# A nanobody against Endozoicomonadaceae topoisomerase II

The surface that this nanobody covered on topoisomerase II from Endozoicomonadaceae was a mixed one: helices bearing aromatic, aliphatic and charged side chains, an adjoining loop, and a stretch of strand.

Target sequence, possibly a single domain: MNKATFSISLSSQQVLQYYQGKKNRVQVNAREGFSMSIPYDILLKYVTREGVHGTFEISYGSDGKLGELRKIG

Starting nanobody: EVQLVESGGGLVKPGGSLRLSCAASGFTLRDGVNFWFRQAPGKEREFVSAININGVTFYADSVKGRFTISRDNAKNSLYLQMNSLRAEDTAVYYCVTKRLRGLTLTTYWGQGTLVTVSS

Predicted starting complex, target first:
């Protein structure tokens, strides 16, 4: 399993756009030196009144299938 | 088997109130993010409100201050208190849950309950 580390900063207004169906993916830049597009919905349990803010680690297979997401900071 | 069953819809005059209920079976509501969506005749489905696993709530601007989402974890039920109802609130209201197991997302929709606001 490969891993990527990235930061997310989505305001509550940006979160609302995802709930309204205007967007469904978040573009992130991994610390490992590449960008990736992740589904917003994997962030649902980390949503606060201020939106989504934090540093996350995601695992994925060689086929790009997402494995596990956790908040590390 | 997962089911979401809405109730509480009906006919109400402008300025009135209704309380919608959604009973969940086959899973625990708090394990996902719970939503109310609505669809008026001839319009696209639109987001109304959400409550997440931590109890944080979100509202569409059109309903903020008039509608209140809540969840009773003991009854495994989701509610929408709708106050100061307007004609434009007329729609079929859907209880929706997005449940994430690992990174596998499953979305469950109820059958809907009709709310008609008419003088």
């Amino acid at each position: 399993m490969n891993k990527a580390t990235f930061s997310i900063s989505l305001s509550s207004q940006q979160v609302l756009q995802y709930y309204q169906g205007k967007k469904n993916r978040v573009q992130v830049n991994a610390r490992e030196g590449f960008s990736m597009s992740i589904p917003y919905d994997i962030l649902l349990k980390y949503v606060t009144r201020e939106g989504v803010h934090g540093t996350f680690e995601i695992s994925y297979g060689s086929d790009g299938k997402l494995g596990e997401l956790r908040k590390i900071g | 088997e997962v089911q979401l069953v809405e109730s509480g819809g009906g006919l109400v005059k402008p300025g009135g109130s209704l309380r919608l209920s959604c009973a969940a079976s086959g899973f625990t509501l708090r394990d996902g993010v719970n939503f109310w969506f609505r669809q008026a005749p001839g319009k696209e489905r639109e987001f109304v409100s959400a409550i997440n696993i931590n109890g944080v709530t979100f509202y569409a601007d059109s309903v903020k201050g008039r509608f209140t989402i809540s969840r009773d974890n003991a009854k495994n039920s989701l509610y929408l208190q709708m106050n100061s109802l307007r004609a434009e609130d007329t729609a079929v209201y859907y209880c929706v849950t997005k449940r994430l197991r690992g990174l596998t997302l499953t979305t469950y929709w109820g059958q809907g309950t009709l709310v008609t606001v008419s003088s």

All structures and binding effects described here were predicted by computation, not measured. Residues are numbered sequentially along each chain, without an antibody numbering scheme.

Initially, the binder's Phe35, Phe47, Ala50 and Phe58 gathered around target Tyr19. CDR2 also followed the target loop from Val47 to Arg49, while CDR3 reached target Asp41, Ile42 and the segment from Leu66 to Glu68. This design was the first incumbent, the best so far, from which candidates were made and against which they were judged.

## 1. I53E+L100F+L103F

For I53E+L100F+L103F, the predicted binding verdict was unfavorable. Binder Ile53 had rested on target Lys45, and both leucines on target Ile42. The candidate could not be placed reliably, so its contacts offered no explanation, and the starting design stayed.

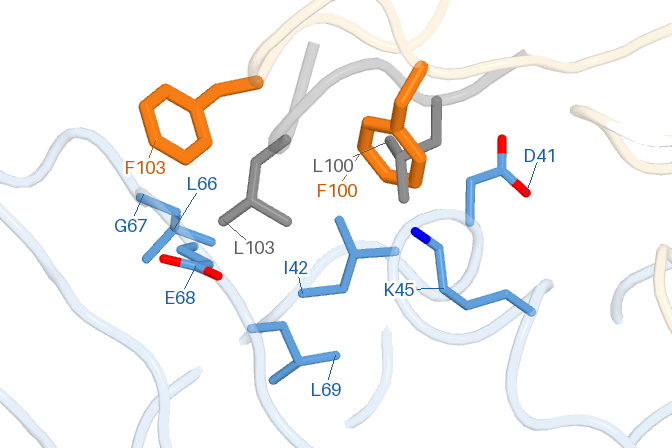
L103F and L100F near target Ile42, Leu66 and Glu68, with old side chains gray, new ones orange and target residues blue. In every panel, a dashed line is a polar contact in that particular model; the text goes by what most predictions agree on, which may be fewer bonds.

## 2. A50V+N54Y

With A50V+N54Y, the binder was predicted to hold the target more firmly. Binder Val50 met target Tyr19 as alanine had, perhaps filling the space beside the ring better. Binder Tyr54, like the asparagine, only grazed target Lys45, while binder Phe58 gained contact with target Ser12. Neither mutation could be credited alone, and both entered the incumbent.

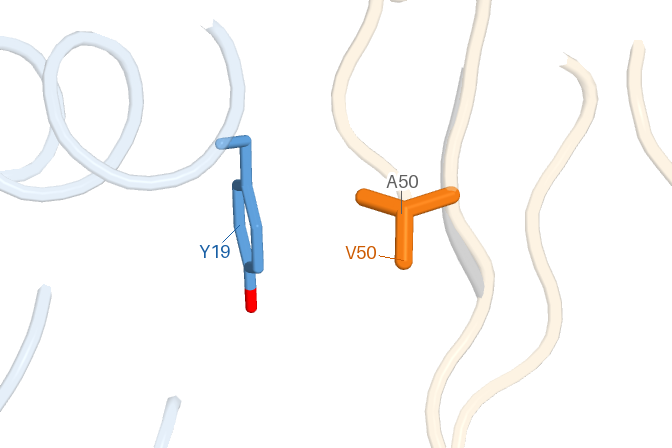
A50V beside target Tyr19.

## 3. F35Y+L100V

Computationally, the binder carrying F35Y+L100V bound much less favorably than the incumbent. Binder Tyr35 stayed against target Tyr19, but the shorter Val100 left target Ile42 and merely brushed Asp41 and Leu44. Binder Lys98 also lost target Leu44. Looser CDR3 packing or a poorly accommodated hydroxyl may have been responsible.

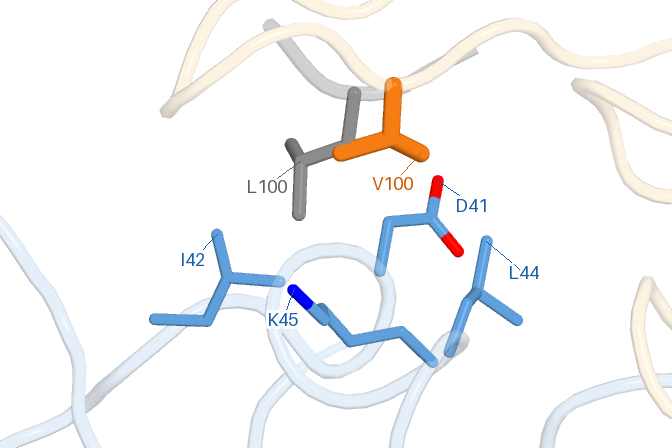
L100V among target Asp41, Ile42, Leu44 and Lys45.

## 4. V56W+L100V

Where V56W+L100V was made, predicted affinity fell sharply. Binder Trp56 covered target Thr48 and Arg49, as valine had, finding no new partner for its bulk. Binder residue 100 exchanged target Ile42 for Leu44. A second loss cast suspicion on L100V without isolating it.

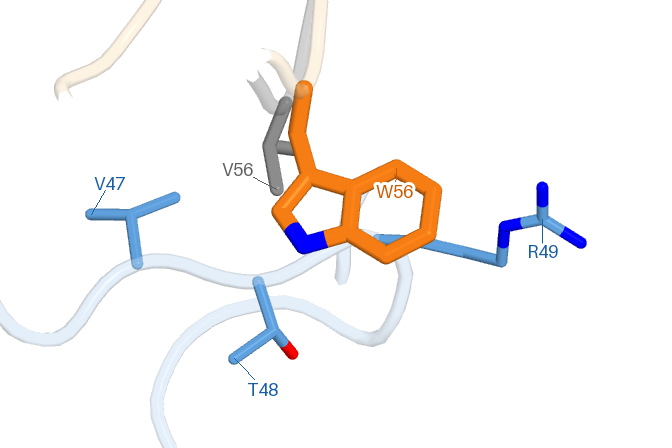
V56W beside target Val47, Thr48 and Arg49.

## 5. N52Y+L103Q+L105H

N52Y+L103Q+L105H left the nanobody a far weaker predicted binder. Its Asn52 had hydrogen-bonded to the backbone of target Val47; tyrosine instead bonded to target Tyr19 and lay against Leu44 and Val47. Binder Gln103 bonded to the target's Gly67 backbone but surrendered leucine's contacts with target Ile42, Ile58, Leu66 and Glu68. Binder His105 remained on target Asp41. The new bonds apparently could not repay what was lost.

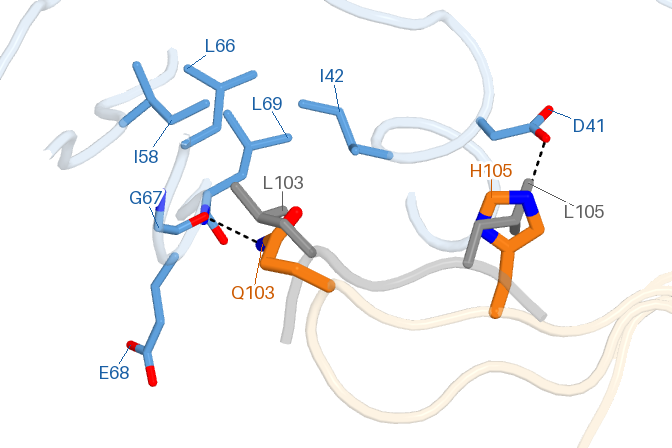
L103Q and L105H with target Asp41, Ile42, Leu66 and Gly67.

## 6. V50T+V56I+K98R

On V50T+V56I+K98R, the computed verdict was strongly unfavorable. Binder Thr50 set a polar group beside target Tyr19, and binder Ile56 kept valine's loop contacts. Binder Arg98 preserved the salt bridge to target Asp41 but lost lysine's packing against Asp41 and Leu44, suggesting that conserving charge may not be enough.

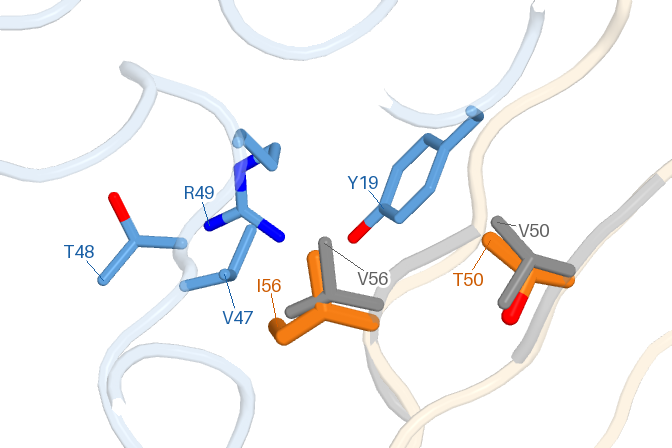
V56I and V50T with target Tyr19, Thr48 and Arg49.

## 7. F35Y+V56I

With F35Y+V56I, the modelled binder held the target much less firmly. Its Tyr35 still met target Tyr19, and its Ile56 still met target Thr48 and Arg49, although binder Phe58 lost target Ser12. So small a change in contacts did not explain so large a setback.

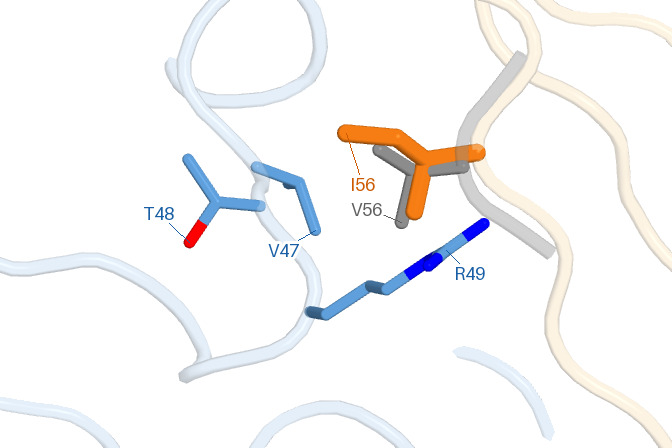
V56I against target Val47, Thr48 and Arg49.

## 8. V56T+F58P+L103V

In the calculations, the binder carrying V56T+F58P+L103V compared very poorly with the incumbent, and no dependable arrangement emerged. Proline removed the binder ring that had touched target Ser12, Val15, Tyr19 and Val47, and may have distorted the backbone. Added polarity at binder position 56 and shorter reach at 103 could also have contributed.

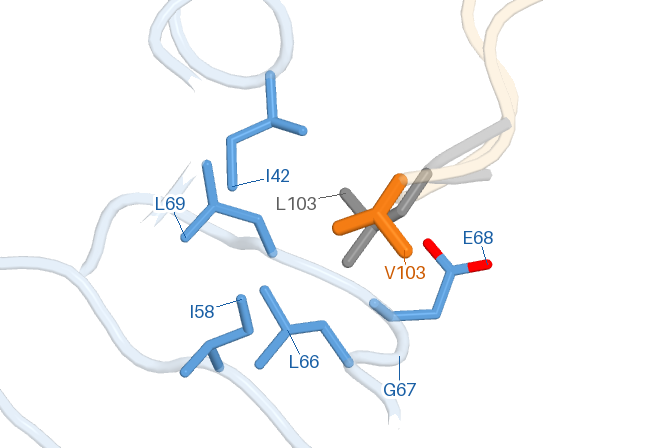
L103V near target Ile42, Ile58, Leu66 and Glu68.

## 9. F58L+L100I+L103F

Where F58L+L100I+L103F was introduced, expected affinity dropped steeply. All three binder positions remained hydrophobic, so the shapes presented to target Tyr19 and Ile42 may have mattered more than hydrophobicity alone. The complex was too uncertain to test that inference.

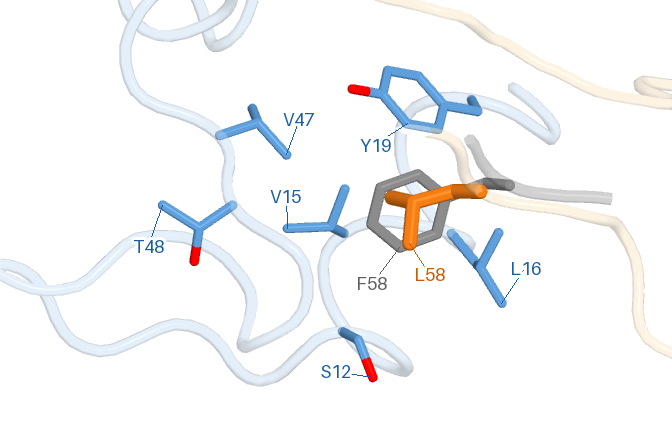
F58L among target Ser12, Val15, Tyr19 and Val47.

## 10. V50A+N52D+R99D

V50A+N52D+R99D made for a much weaker binder in prediction, with no trustworthy placement. Binder position 50 shrank again, and aspartate replaced the Asn52 amide that had bonded to target Val47. A carboxylate cannot donate a hydrogen bond, which may have mattered. Binder Arg99 had made no consistent target contact, so any effect of reversing its charge was unexplained.

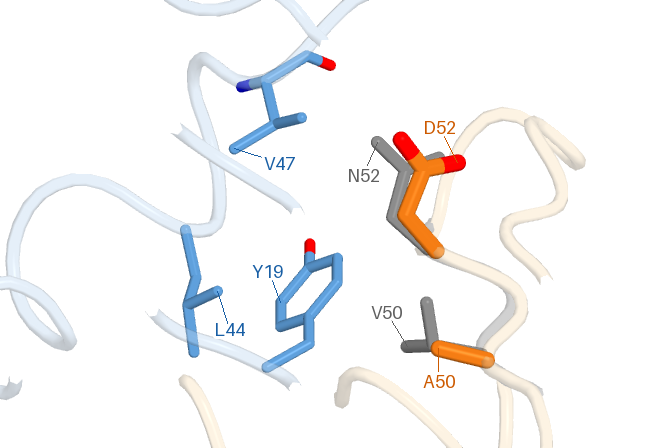
N52D and V50A with target Tyr19, Leu44 and Val47.

## 11. Y54W+V56D+L105F

For Y54W+V56D+L105F, the modelled binding verdict was heavily unfavorable. Binder Trp54 gained a hydrogen bond to the target's Lys45 backbone, and binder Asp56 added a backbone bond and a salt bridge with target Arg49. Binder Phe105 stayed on target Asp41. These contacts did not account for the loss, though the cost of stripping water from a charge can outweigh its pairing.

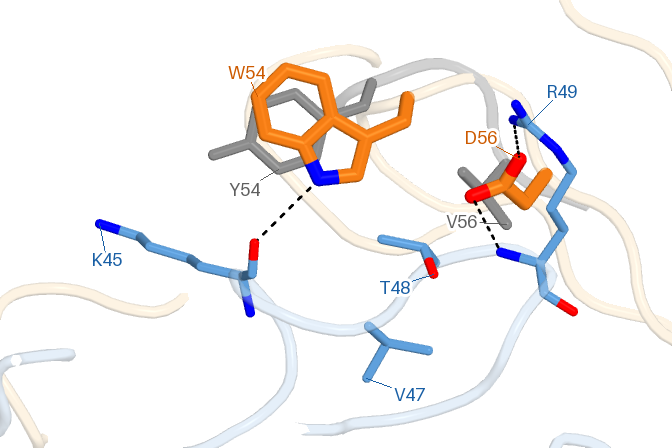
V56D and Y54W beside target Lys45, Thr48 and Arg49.

## 12. V56L+L103T+L105I

With V56L+L103T+L105I, the binder was expected to grip the target more firmly. Its Leu56 extended the loop contact to target Val47. Its Thr103 gave up target Ile58 and Glu68 but hydrogen-bonded to the backbone of Leu66 and Gly67 and, unlike the earlier glutamine, retained Ile42. Binder Ile105 stayed on target Asp41.

Elsewhere, binder Leu100 moved from target Ile42 to Leu44, and binder Phe58 lost target Ser12. Combining polar bonds with retained packing may have helped, and all three mutations passed into the incumbent.

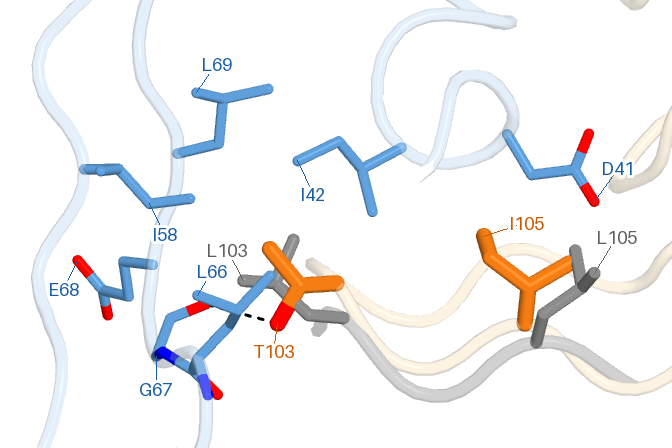
L103T and L105I with target Asp41, Ile42, Leu66 and Gly67.

## 13. L56V+F58W+T103L

Computationally, the binder carrying L56V+F58W+T103L bound more favorably than the incumbent. Its Trp58 kept phenylalanine's contacts with target Val15, Tyr19 and Val47, added Leu16, and hydrogen-bonded to both the backbone and side chain of Ser12. An indole offers a broader face and an NH donor, plausibly suiting this helix.

The reversions gave up binder residue 56's contact with target Val47 and traded threonine's backbone bonds for leucine's reach to target Glu68. Binder Ile53 regained target Lys45. This candidate became the incumbent, with Ile105 retained.

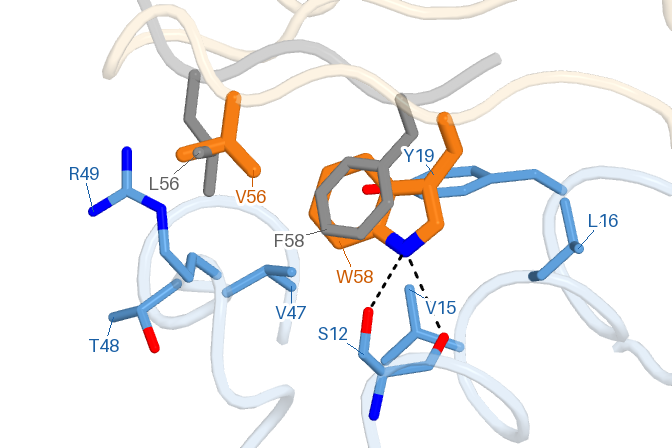
F58W and L56V with target Ser12, Leu16, Tyr19, Val47 and Arg49.

## 14. V50F+V56Y+Y59L

Where V50F+V56Y+Y59L was made, computed affinity plunged, and the binding geometry was unresolved. Aromatic rings replaced the compact binder valines facing target Tyr19, Thr48 and Arg49, so crowding was a possible cause. Binder Tyr59 had only skimmed target Leu16.

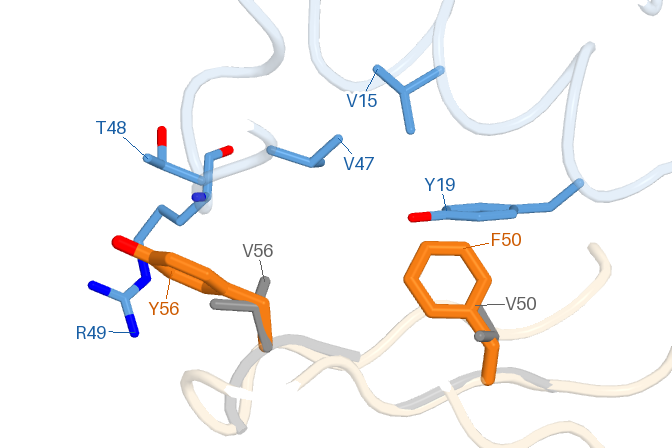
V56Y and V50F, laid onto the earlier design's pose, near target Tyr19, Thr48 and Arg49.

## 15. F35W+N52F+W58L

F35W+N52F+W58L left a far poorer predicted binder. The mutations enlarged a binder ring beside target Tyr19 and removed the groups that had hydrogen-bonded to target Val47 and Ser12. Without a credible model of the complex, their effects could not be traced.

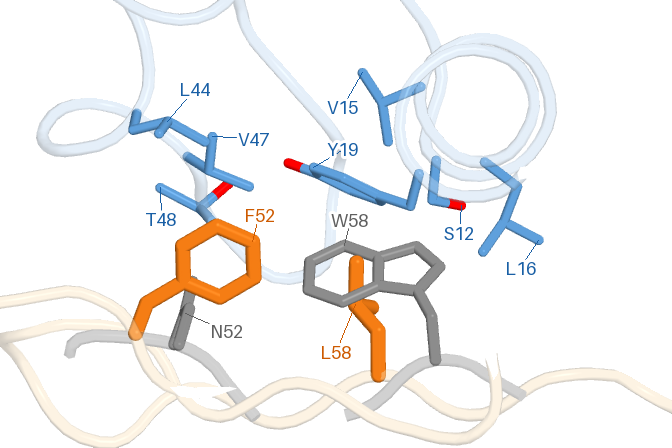
W58L and N52F among target Ser12, Tyr19, Leu44 and Val47.

## 16. N52W+V56W+W58L

On N52W+V56W+W58L, the predicted verdict was strongly unfavorable. Binder Trp52 lay against target Tyr19 and Val47 without asparagine's backbone bond, binder Leu58 retained only target Leu16 and Tyr19, and binder Trp56 added no partners. Binder Phe47 also lost target Gln20, and binder Tyr54 lost a backbone bond to target Lys45 present in the incumbent. Extra bulk seemingly could not replace these interactions.

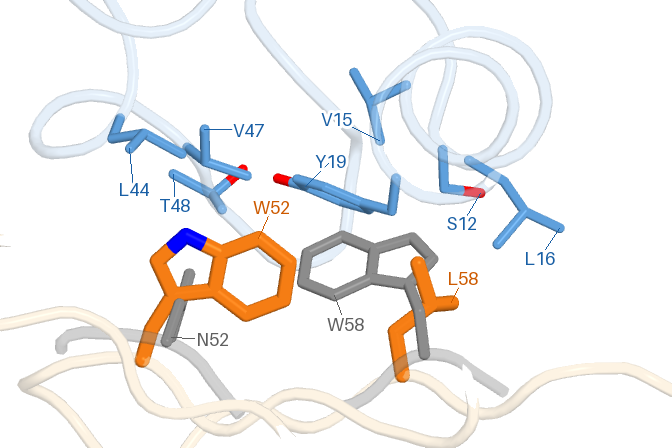
W58L and N52W near target Ser12, Leu16, Tyr19 and Val47.

## 17. W58F+K98G+T106N

With W58F+K98G+T106N, the binder was computed to hold the target much less firmly, in no well-defined orientation. Phenylalanine lacked the indole donor for target Ser12, and glycine could form no salt bridge to target Asp41; either might have been costly. Binder Thr106 had had no stable target partner. The incumbent stood.

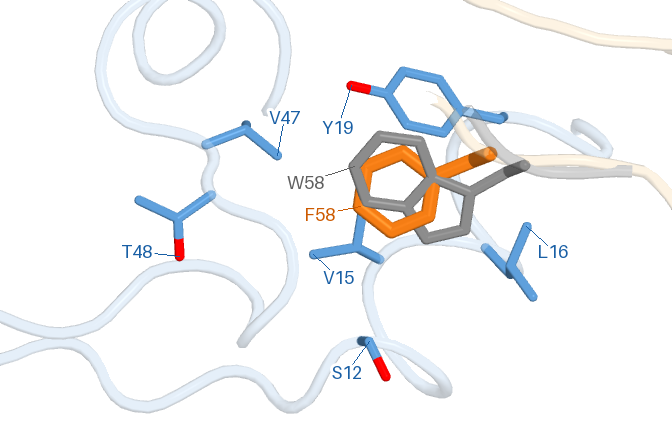
W58F beside target Ser12, Val15, Leu16 and Tyr19.

## What the target wants from a binder

Candidate 13 ranked best overall and was predicted to bind far better than the start, with a confidently modelled interface. It differed from the start by A50V+N54Y+F58W+L105I.

Final nanobody: EVQLVESGGGLVKPGGSLRLSCAASGFTLRDGVNFWFRQAPGKEREFVSVINIYGVTWYADSVKGRFTISRDNAKNSLYLQMNSLRAEDTAVYYCVTKRLRGLTITTYWGQGTLVTVSS

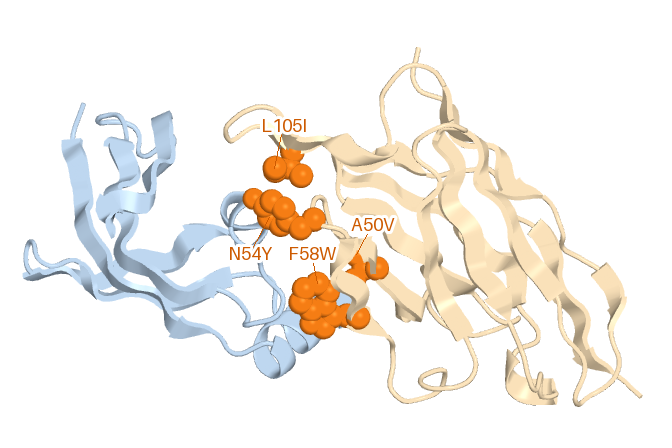
The whole final complex, target pale blue and binder pale orange, with side chains that differ from the start as orange spheres.

The predictions favored a nonpolar enclosure for target Tyr19, built from binder Phe35, Phe47, a compact Val50 and Trp58, whose indole also bonded to target Ser12. They favored binder Asn52 and Tyr54 as partners for the target backbone at Val47 and Lys45, and valine or leucine at binder position 56 against the loop. In CDR3, the preferred pattern was Lys98 and Ile105 on target Asp41, Leu100 against the same helix, and leucine or threonine at 103 beside target Leu66 and Gly67.

The predictions disfavored candidates that replaced binder Phe35, Asn52, Lys98 or Leu100, removed the aromatic ring at 58, or put polar or aromatic side chains at 50 or 56. Because mutations always came in groups, these remain inferences about single positions. Added hydrogen bonds or salt bridges did not by themselves ensure stronger predicted binding; the favored designs combined them with well-fitted packing.